Any site built from strands, loops and helices poses the same chemical problem: a binder must displace water from a surface that is partly polar and partly hydrophobic, and repay the cost with hydrogen bonds and close packing. Here the site belongs to the microcin J25-processing protein McjB C-terminal domain-containing protein from Sphingobium, and its partner is a 66-residue minibinder. All structures and effects on binding are computed rather than measured.

Target sequence: MGFVLADGLSYGVGANQAIFLAIASDRYFCLSPKLNEAFLALAQGQNIDQHHIKSLIADRIICDAVGDNDIRAVRVPVAERSLATRAARYTRAVRSPVALFDRVYVKRVLAKKGLPRLLTQDLSNLLYERSERGADDIAQIVEAVHAAGRIFGAKDQCLSQSLLIRRQMQRCGYGAALVFGVRLLPFQAHCWLQRGVTVLDDHHEHVAQFTPVFAS

Starting binder sequence: SAEQDNAAIAELAEAFGDDGDWMVEVREPTDPEMPIDENTTYVDLIVEAPDGRLVRLRIYARRRPR

Predicted complex (target, then binder):
């Protein structure tokens, strides 16, 4: 008998502190210091006190499972580069009927708390992609979405913007992982698109202040 | 930074204890203040802003009701 991370949870580790995201409810939380220590030890395959196991199960952090332990933090490469910003004219994507439809679609799904419908299930090779394939096209999509966001008042809505960018990238045959990161002081949740070590829609120096806790 | 996040949790542990079934409630600074009861407490941390001003941030801890 082993333990697995509870359904719908994802976590990242910063400075020996696990930070969790409950994906369906979009809620972030951390554990008390000794419970956190026990959780991390359990994830490393160590035995821990039975009362901590009971607490972790009661708080729905872990579940019993058949087989070995399978508790793993999100695996996101450290961001090392940012996609180059373009000073050139924006693409027609800002004004195209498809781009406008996608913007409305994403906004409507998010307003109905339908985020899980917009997430990918097979992202692992996106996080390790090292190809510069489509970099110019992607940069134009990013700039067009960001420019339109300033017009439609979505400038500070990183989730809807990143989802829209990824959707438009997918129409061109490109993929990227959507990464969710968090910091506590002051609290801020942030998301961005990443391909390997390259951040597509933000600066890698900016995202470095956040601990990744989920990727889709 | 992750070190700053860990320090904030350590401050809560001084007030609420470092053991037990409590969790740090992650809230935006603009959220309404949480009611304080037997299952909810907070600490105020003094943090230096980039411009050198000292800013007070409130962080909540909550445990599951019995």
């Amino acid at each position: 008998m082993g333990f697995v991370l509870a359904d719908g949870l994802s976590y990242g580790v910063g400075a020996n502190q696990a930070i969790f995201l409950a994906i369906a409810s979009d809620r972030y939380f951390c554990l008390s210091p000794k419970l956190n220590e026990a959780f991390l030890a359990l994830a490393q395959g160590q035995n821990i006190d039975q009362h901590h196991i009971k607490s972790l199960i009661a708080d729905r952090i872990i579940c019993d499972a058949v087989g070995d332990n399978d508790i793993r933090a999100v695996r996101v490469p450290v961001a090392e580069r940012s996609l180059a910003t373009r000073a050139a004219r924006y693409t027609r994507a800002v004004r195209s009927p498809v781009a406008l439809f996608d913007r409305v679609y994403v906004k409507r799904v998010l307003a109905k708390k339908g985020l899980p419908r917009l997430l990918t299930q097979d992202l692992s090779n996106l996080l390790y992609e090292r190809s510069e394939r489509g970099a110019d096209d992607i940069a134009q999509i990013v700039e067009a979405v960001h420019a339109a966001g300033r017009i439609f008042g979505a400038k500070d809505q990183c989730l809807s913007q990143s989802l829209l960018i990824r959707r438009q990238m997918q129409r061109c045959g490109y993929g990227a992982a959507l990464v969710f990161g968090v910091r506590l002081l002051p609290f801020q949740a942030h998301c961005w698109l990443q391909r390997g070590v390259t951040v597509l829609d933000d600066h890698h120096e900016h995202v470095a202040q956040f601990t990744p806790v989920f990727a889709s | 930074s992750a070190e700053q996040d860990n320090a904030a949790i350590a401050e809560l542990a001084e007030a609420f204890g470092d053991d037990g079934d409590w969790m740090v409630e992650v809230r935006e600074p603009t959220d309404p203040e949480m009611p304080i009861d037997e299952n909810t407490t907070y600490v105020d941390l003094i943090v230096e802003a980039p411009d050198g001003r000292l800013v007070r941030l409130r962080i909540y801890a909550r445990r599951r009701p019995r």

Each design makes one change to the reference, the best-ranked binder up to that point. The starting binder, which is the first reference, has no reliably modelled position on the target, so no contacts can be assigned to its residues.

The first design changes Leu57 to Gln in the binder's third strand. Modelled with the target, this variant seems no different as a binder. Its placement remains uncertain, and the change is not kept.

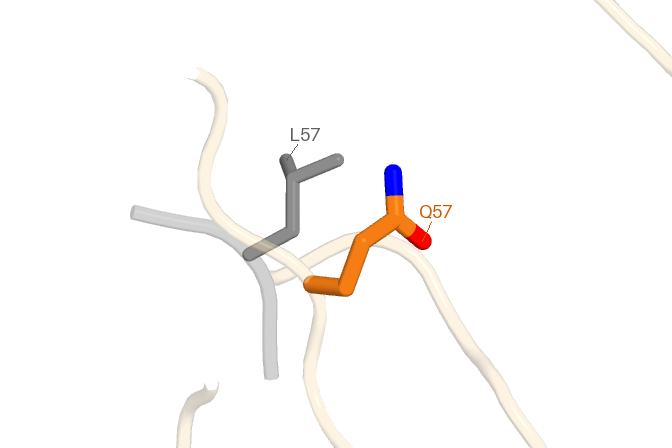
Leu57 to Gln, with the old binder laid onto the new pose, the old side chain gray and the new one orange; target residues, otherwise blue, are too distant to be drawn. In every panel, a dashed line is a polar contact in that particular model; the description keeps to bonds found in a majority of the models.

Changing Asp21 to Glu lengthens an acidic side chain in a binder loop by one methylene group. The substitution is predicted to reduce affinity, and there is no dependable model of the complex to say why.

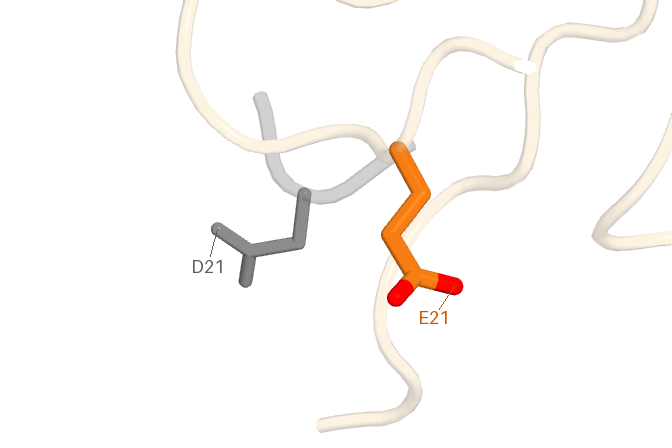
Asp21 to Glu, with the old binder overlaid on the new pose and no target residue near enough to draw.

Arg27 to Val replaces a long, cationic loop residue of the binder with a short, branched one. This mutant is expected to bind less avidly than the reference. Its binding mode is also unresolved.

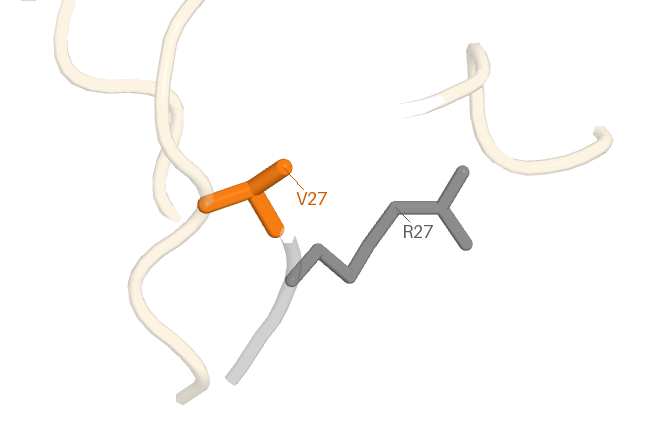
Arg27 to Val, with the old binder overlaid on the new pose and no target residue within range.

In the binder's first helix, Asp5 to Ile exchanges a carboxylate for a β-branched hydrocarbon. The computed interface is likely worse than that of the reference. The added hydrophobicity does not give the binder a defined position.

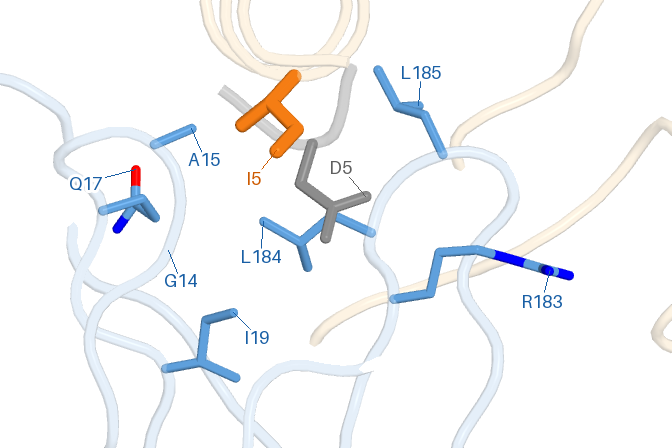
Asp5 to Ile, shown with target residues including Gln17, Ile19, Leu184 and Leu185.

Arg27 to Met removes the charge from the binder's loop position while keeping a long, flexible chain. In this variant the predicted hold on the target is weaker. Both neutral replacements fare worse than arginine, which may mean that the charge matters, although no contacts are available to support this.

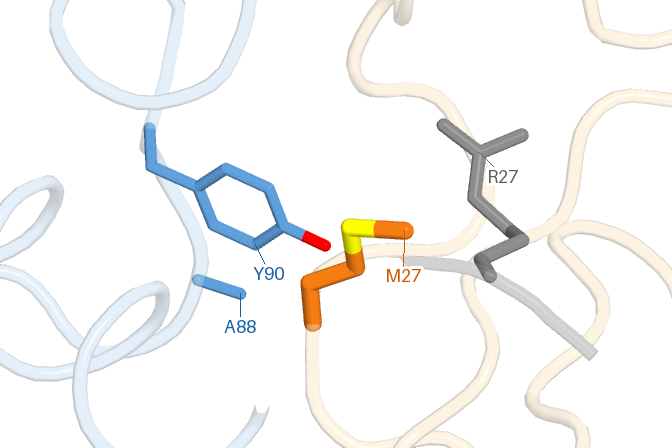
Arg27 to Met, with the old binder overlaid on the new pose, beside target Ala88 and Tyr90.

Ile9 to Leu moves a side-chain branch point in the binder's first helix. It yields a binder expected to grip the target less firmly than the reference. With the complex still ill defined the cause is unclear, and the starting sequence remains the reference.

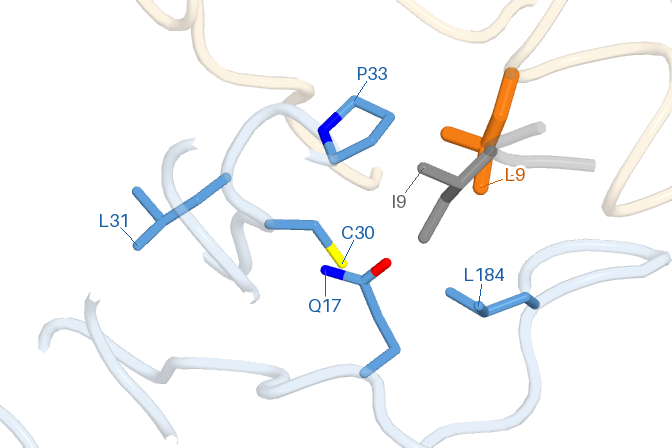
Ile9 to Leu, shown with target Gln17, Cys30, Leu31, Pro33 and Leu184.

Val26 to Leu adds one carbon to a residue in the binder's first strand, again with no known contacts beforehand. In the modelled complex this variant appears to be a far stronger binder, and it becomes the reference. The binder now has a defined position. The backbone of Leu26 hydrogen-bonds to that of target Tyr28, and the residue nestles among target Tyr28, Phe29, Cys30, Leu184 and Phe187. Leucine probably reaches further than valine into this largely hydrophobic cluster, anchoring the binder's strand alongside the target's.

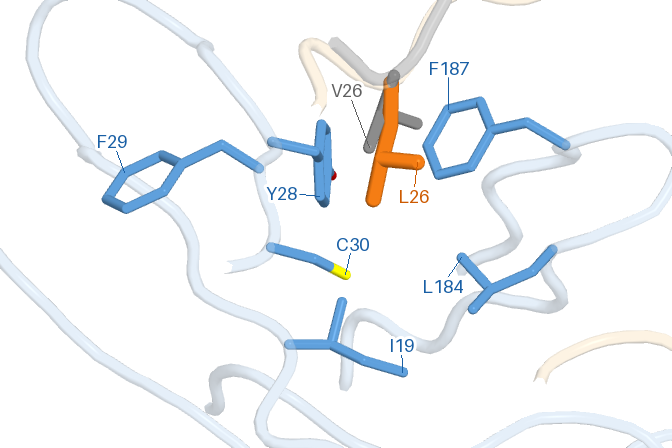
Val26 to Leu, shown with target Ile19, Tyr28, Phe29, Cys30, Leu184 and Phe187.

The next design changes Asp5 to Phe, at a point where the binder's aspartate only grazes target Leu184 and Leu185. The substitution enhances predicted affinity and is carried forward. Phe5 rests against both leucines, which should suit an aromatic ring better than a carboxylate that is costly to desolvate. The earlier loss with isoleucine could reflect its different shape or the absence of Leu26 from that design.

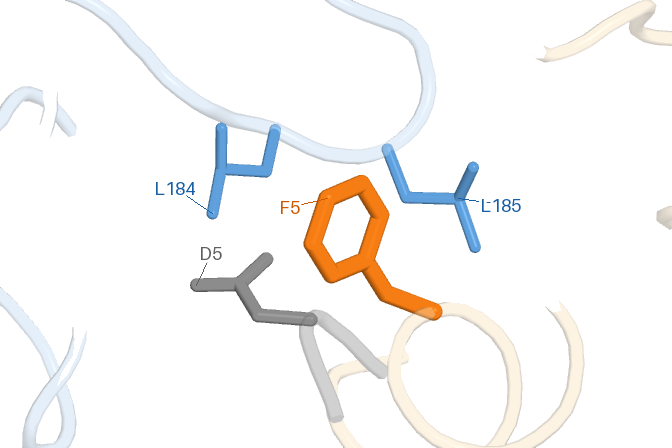
Asp5 to Phe, with the old binder overlaid on the new pose, beside target Leu184 and Leu185.

Asp21 to Ile removes a binder carboxylate that lies close to the like charge of target Asp59. By prediction, the mutant should bind less avidly than the reference. Ile21 contacts target Ser55 and binder Val24 gains contact with target Cys30, but binder Leu26 loses its packing against Cys30, as does binder Glu28 against target Gln188. Since glutamate was also unfavorable, this loop may depend on the short, polar aspartate for its shape, despite the apparent repulsion.

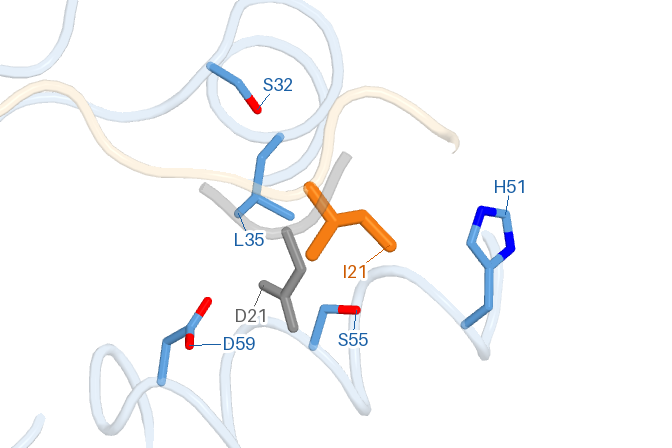
Asp21 to Ile, shown with target Ser32, Leu35, His51, Ser55 and Asp59.

Ser1 to Val alters the binder's N-terminal residue, which just brushes target Leu185. The computed interface is likely on a par with that of the reference, which is retained. Val1 lies against Leu185, and binder Pro29 meets target Pro186. Packing at a chain end may add little because termini tend to be mobile.

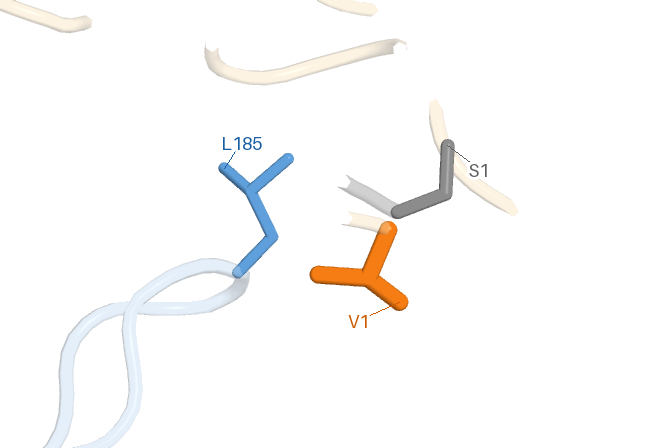
Ser1 to Val, shown with target Leu185.

Phe5 to Ala strips the binder of the ring that covers target Leu184 and Leu185. The modelled hold on the target is weaker, so phenylalanine stays. Alanine still reaches Leu185 but not Leu184, suggesting that this position benefits from a side chain broad enough to span both.

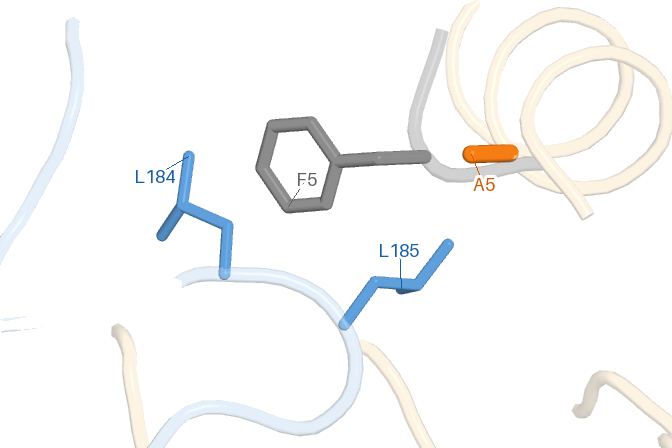
Phe5 to Ala, shown with target Leu184 and Leu185.

Glu28 to Ala truncates a binder loop residue that lies along target Phe187 and Gln188 and hydrogen-bonds to the backbone of target Ala189. The resulting binder is predicted to grip about as firmly as the reference and is not adopted. Ala28 keeps only a glancing contact with Phe187, while binder Pro29 settles against target Pro186. The lost hydrogen bond may be worth little in competition with water, or the proline contact may compensate.

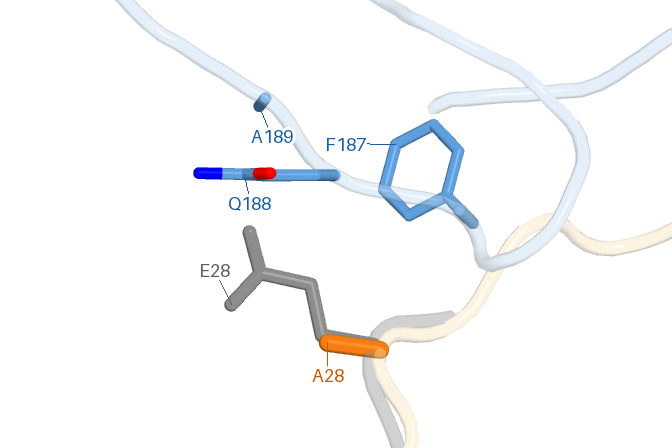
Glu28 to Ala, shown with target Phe187, Gln188 and Ala189.

Leu57 to Gln is now made in the binder carrying Leu26 and Phe5, where Leu57 sits against target Pro186. Modelled in complex, the variant is seemingly a stronger binder, and it becomes the reference. Gln57 contacts target Leu185 and Phe187 and hydrogen-bonds to the Phe187 backbone. Binder Val47 also gains packing against target Leu185 and Pro186, and binder Val24 against target Cys30. The amide plausibly satisfies a polar backbone group within an otherwise hydrophobic loop. The same change was neutral in the starting binder, perhaps because a directional bond helps only once the partners are held in register.

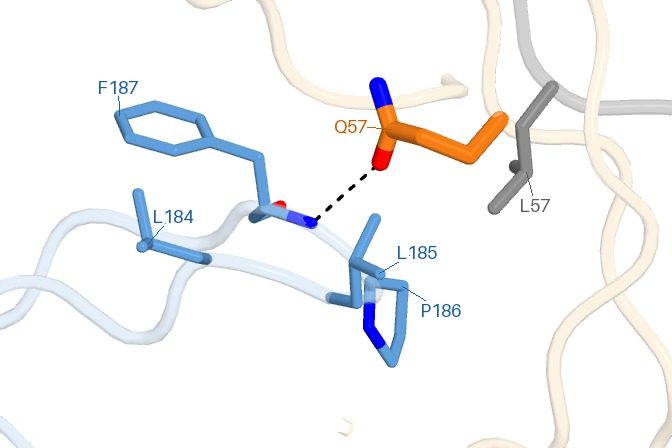
Leu57 to Gln, shown with target Leu184, Leu185, Pro186 and Phe187.

Val24 to Glu places a charge in the binder's first strand, where valine both touches target Cys30 and shares a backbone hydrogen bond with it. The substitution reduces computed affinity and is discarded. Glu24 preserves both interactions, while binder Trp22 gains a backbone hydrogen bond to target Ser32 and binder Met23 meets target Leu31. However, binder Asp18 loses its packing against target Pro33 and its backbone bond to Lys34, and binder Asp19 loses its hydrogen bond to target His52. The penalty may therefore arise from a shift in the neighboring loop.

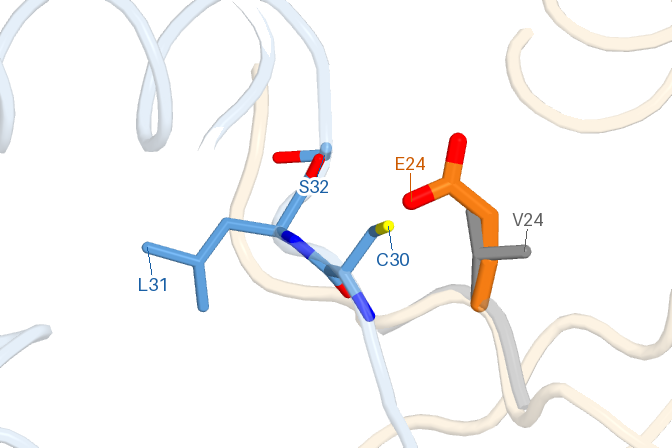
Val24 to Glu, shown with target Cys30, Leu31 and Ser32.

Met23 to Arg changes the adjacent binder residue, which leans on target Phe29 and Asp59. This mutant is expected to bind much as the reference does, and methionine is kept. Arg23 maintains the Phe29 contact and hydrogen-bonds to the backbone of Asp59, without forming a salt bridge. Either long side chain can apparently supply the packing against the aromatic ring.

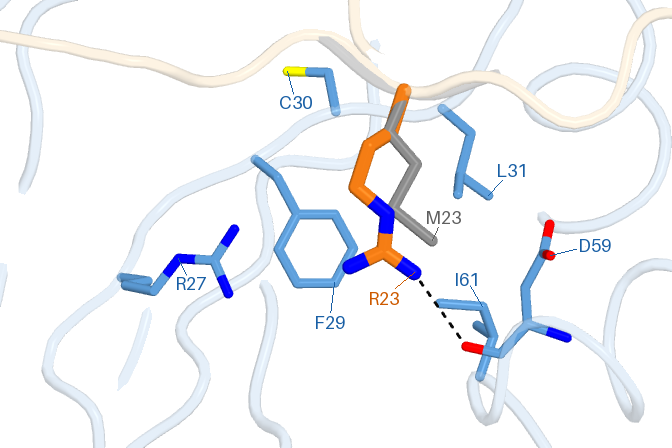
Met23 to Arg, shown with target residues including Arg27, Phe29, Asp59 and Ile61.

Glu28 to Thr puts a short hydroxyl-bearing residue in place of the binder glutamate that engages target Phe187, Gln188 and Ala189. The predicted interface is likely equal to that of the reference, which stands. Thr28 retains only the packing against Phe187. Taken with the alanine result, this suggests that the other contacts of glutamate contribute little overall.

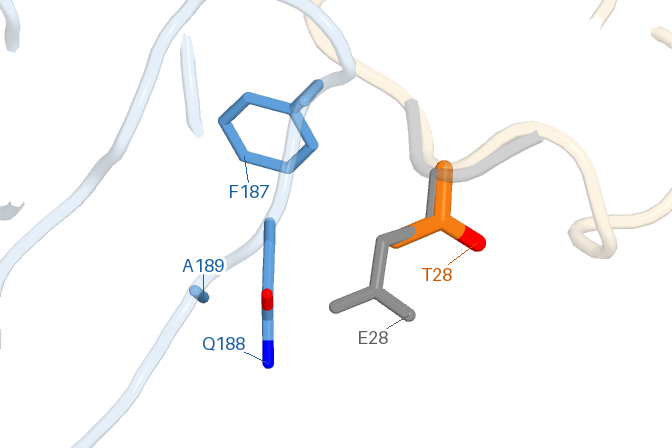
Glu28 to Thr, shown with target Phe187, Gln188 and Ala189.

The best design of the series combines Val26 to Leu, Asp5 to Phe and Leu57 to Gln. It has a confidently modelled interface and is predicted to bind far better than the starting binder.

Final binder sequence: SAEQFNAAIAELAEAFGDDGDWMVELREPTDPEMPIDENTTYVDLIVEAPDGRLVRQRIYARRRPR

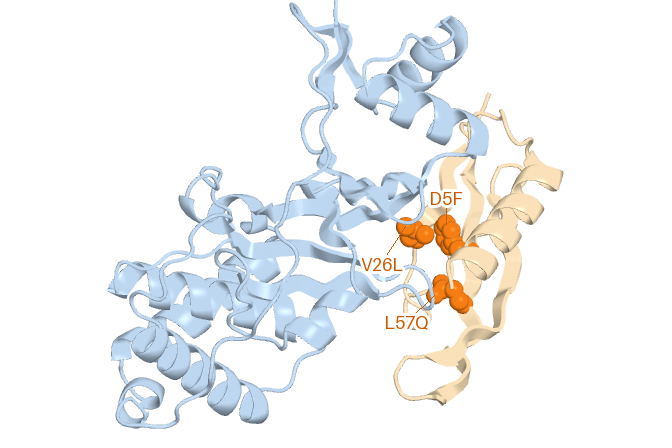
The whole final complex, with the target pale blue, the binder pale orange and the side chains that differ from the start as orange spheres.

For this target, the predictions favor a binder strand whose residues 22, 24 and 26 pair through their backbones with target Ser32, Cys30 and Tyr28. Leucine at binder position 26 has the largest effect, bridging that target strand and the loop bearing Leu184 and Phe187. The same loop is best served by a broad hydrophobic side chain, phenylalanine, at binder position 5, and by glutamine at position 57 to bond with its backbone, with binder Leu45 and Val47 adding further packing. Modelled salt bridges from binder Glu25 to target Arg27 and from binder Arg64 to target Asp59 accompany this core, although their contribution is untested.

Binder positions 1, 23 and 28 tolerate the replacements examined without predicted gain. The predictions disfavor shrinking position 5 to alanine, placing glutamate at position 24, and replacing Asp21 with a longer acid or a branched hydrophobic residue. They favor hydrophobic side chains sized to fit the target's nonpolar surface, together with hydrogen bonds to the backbone beside it.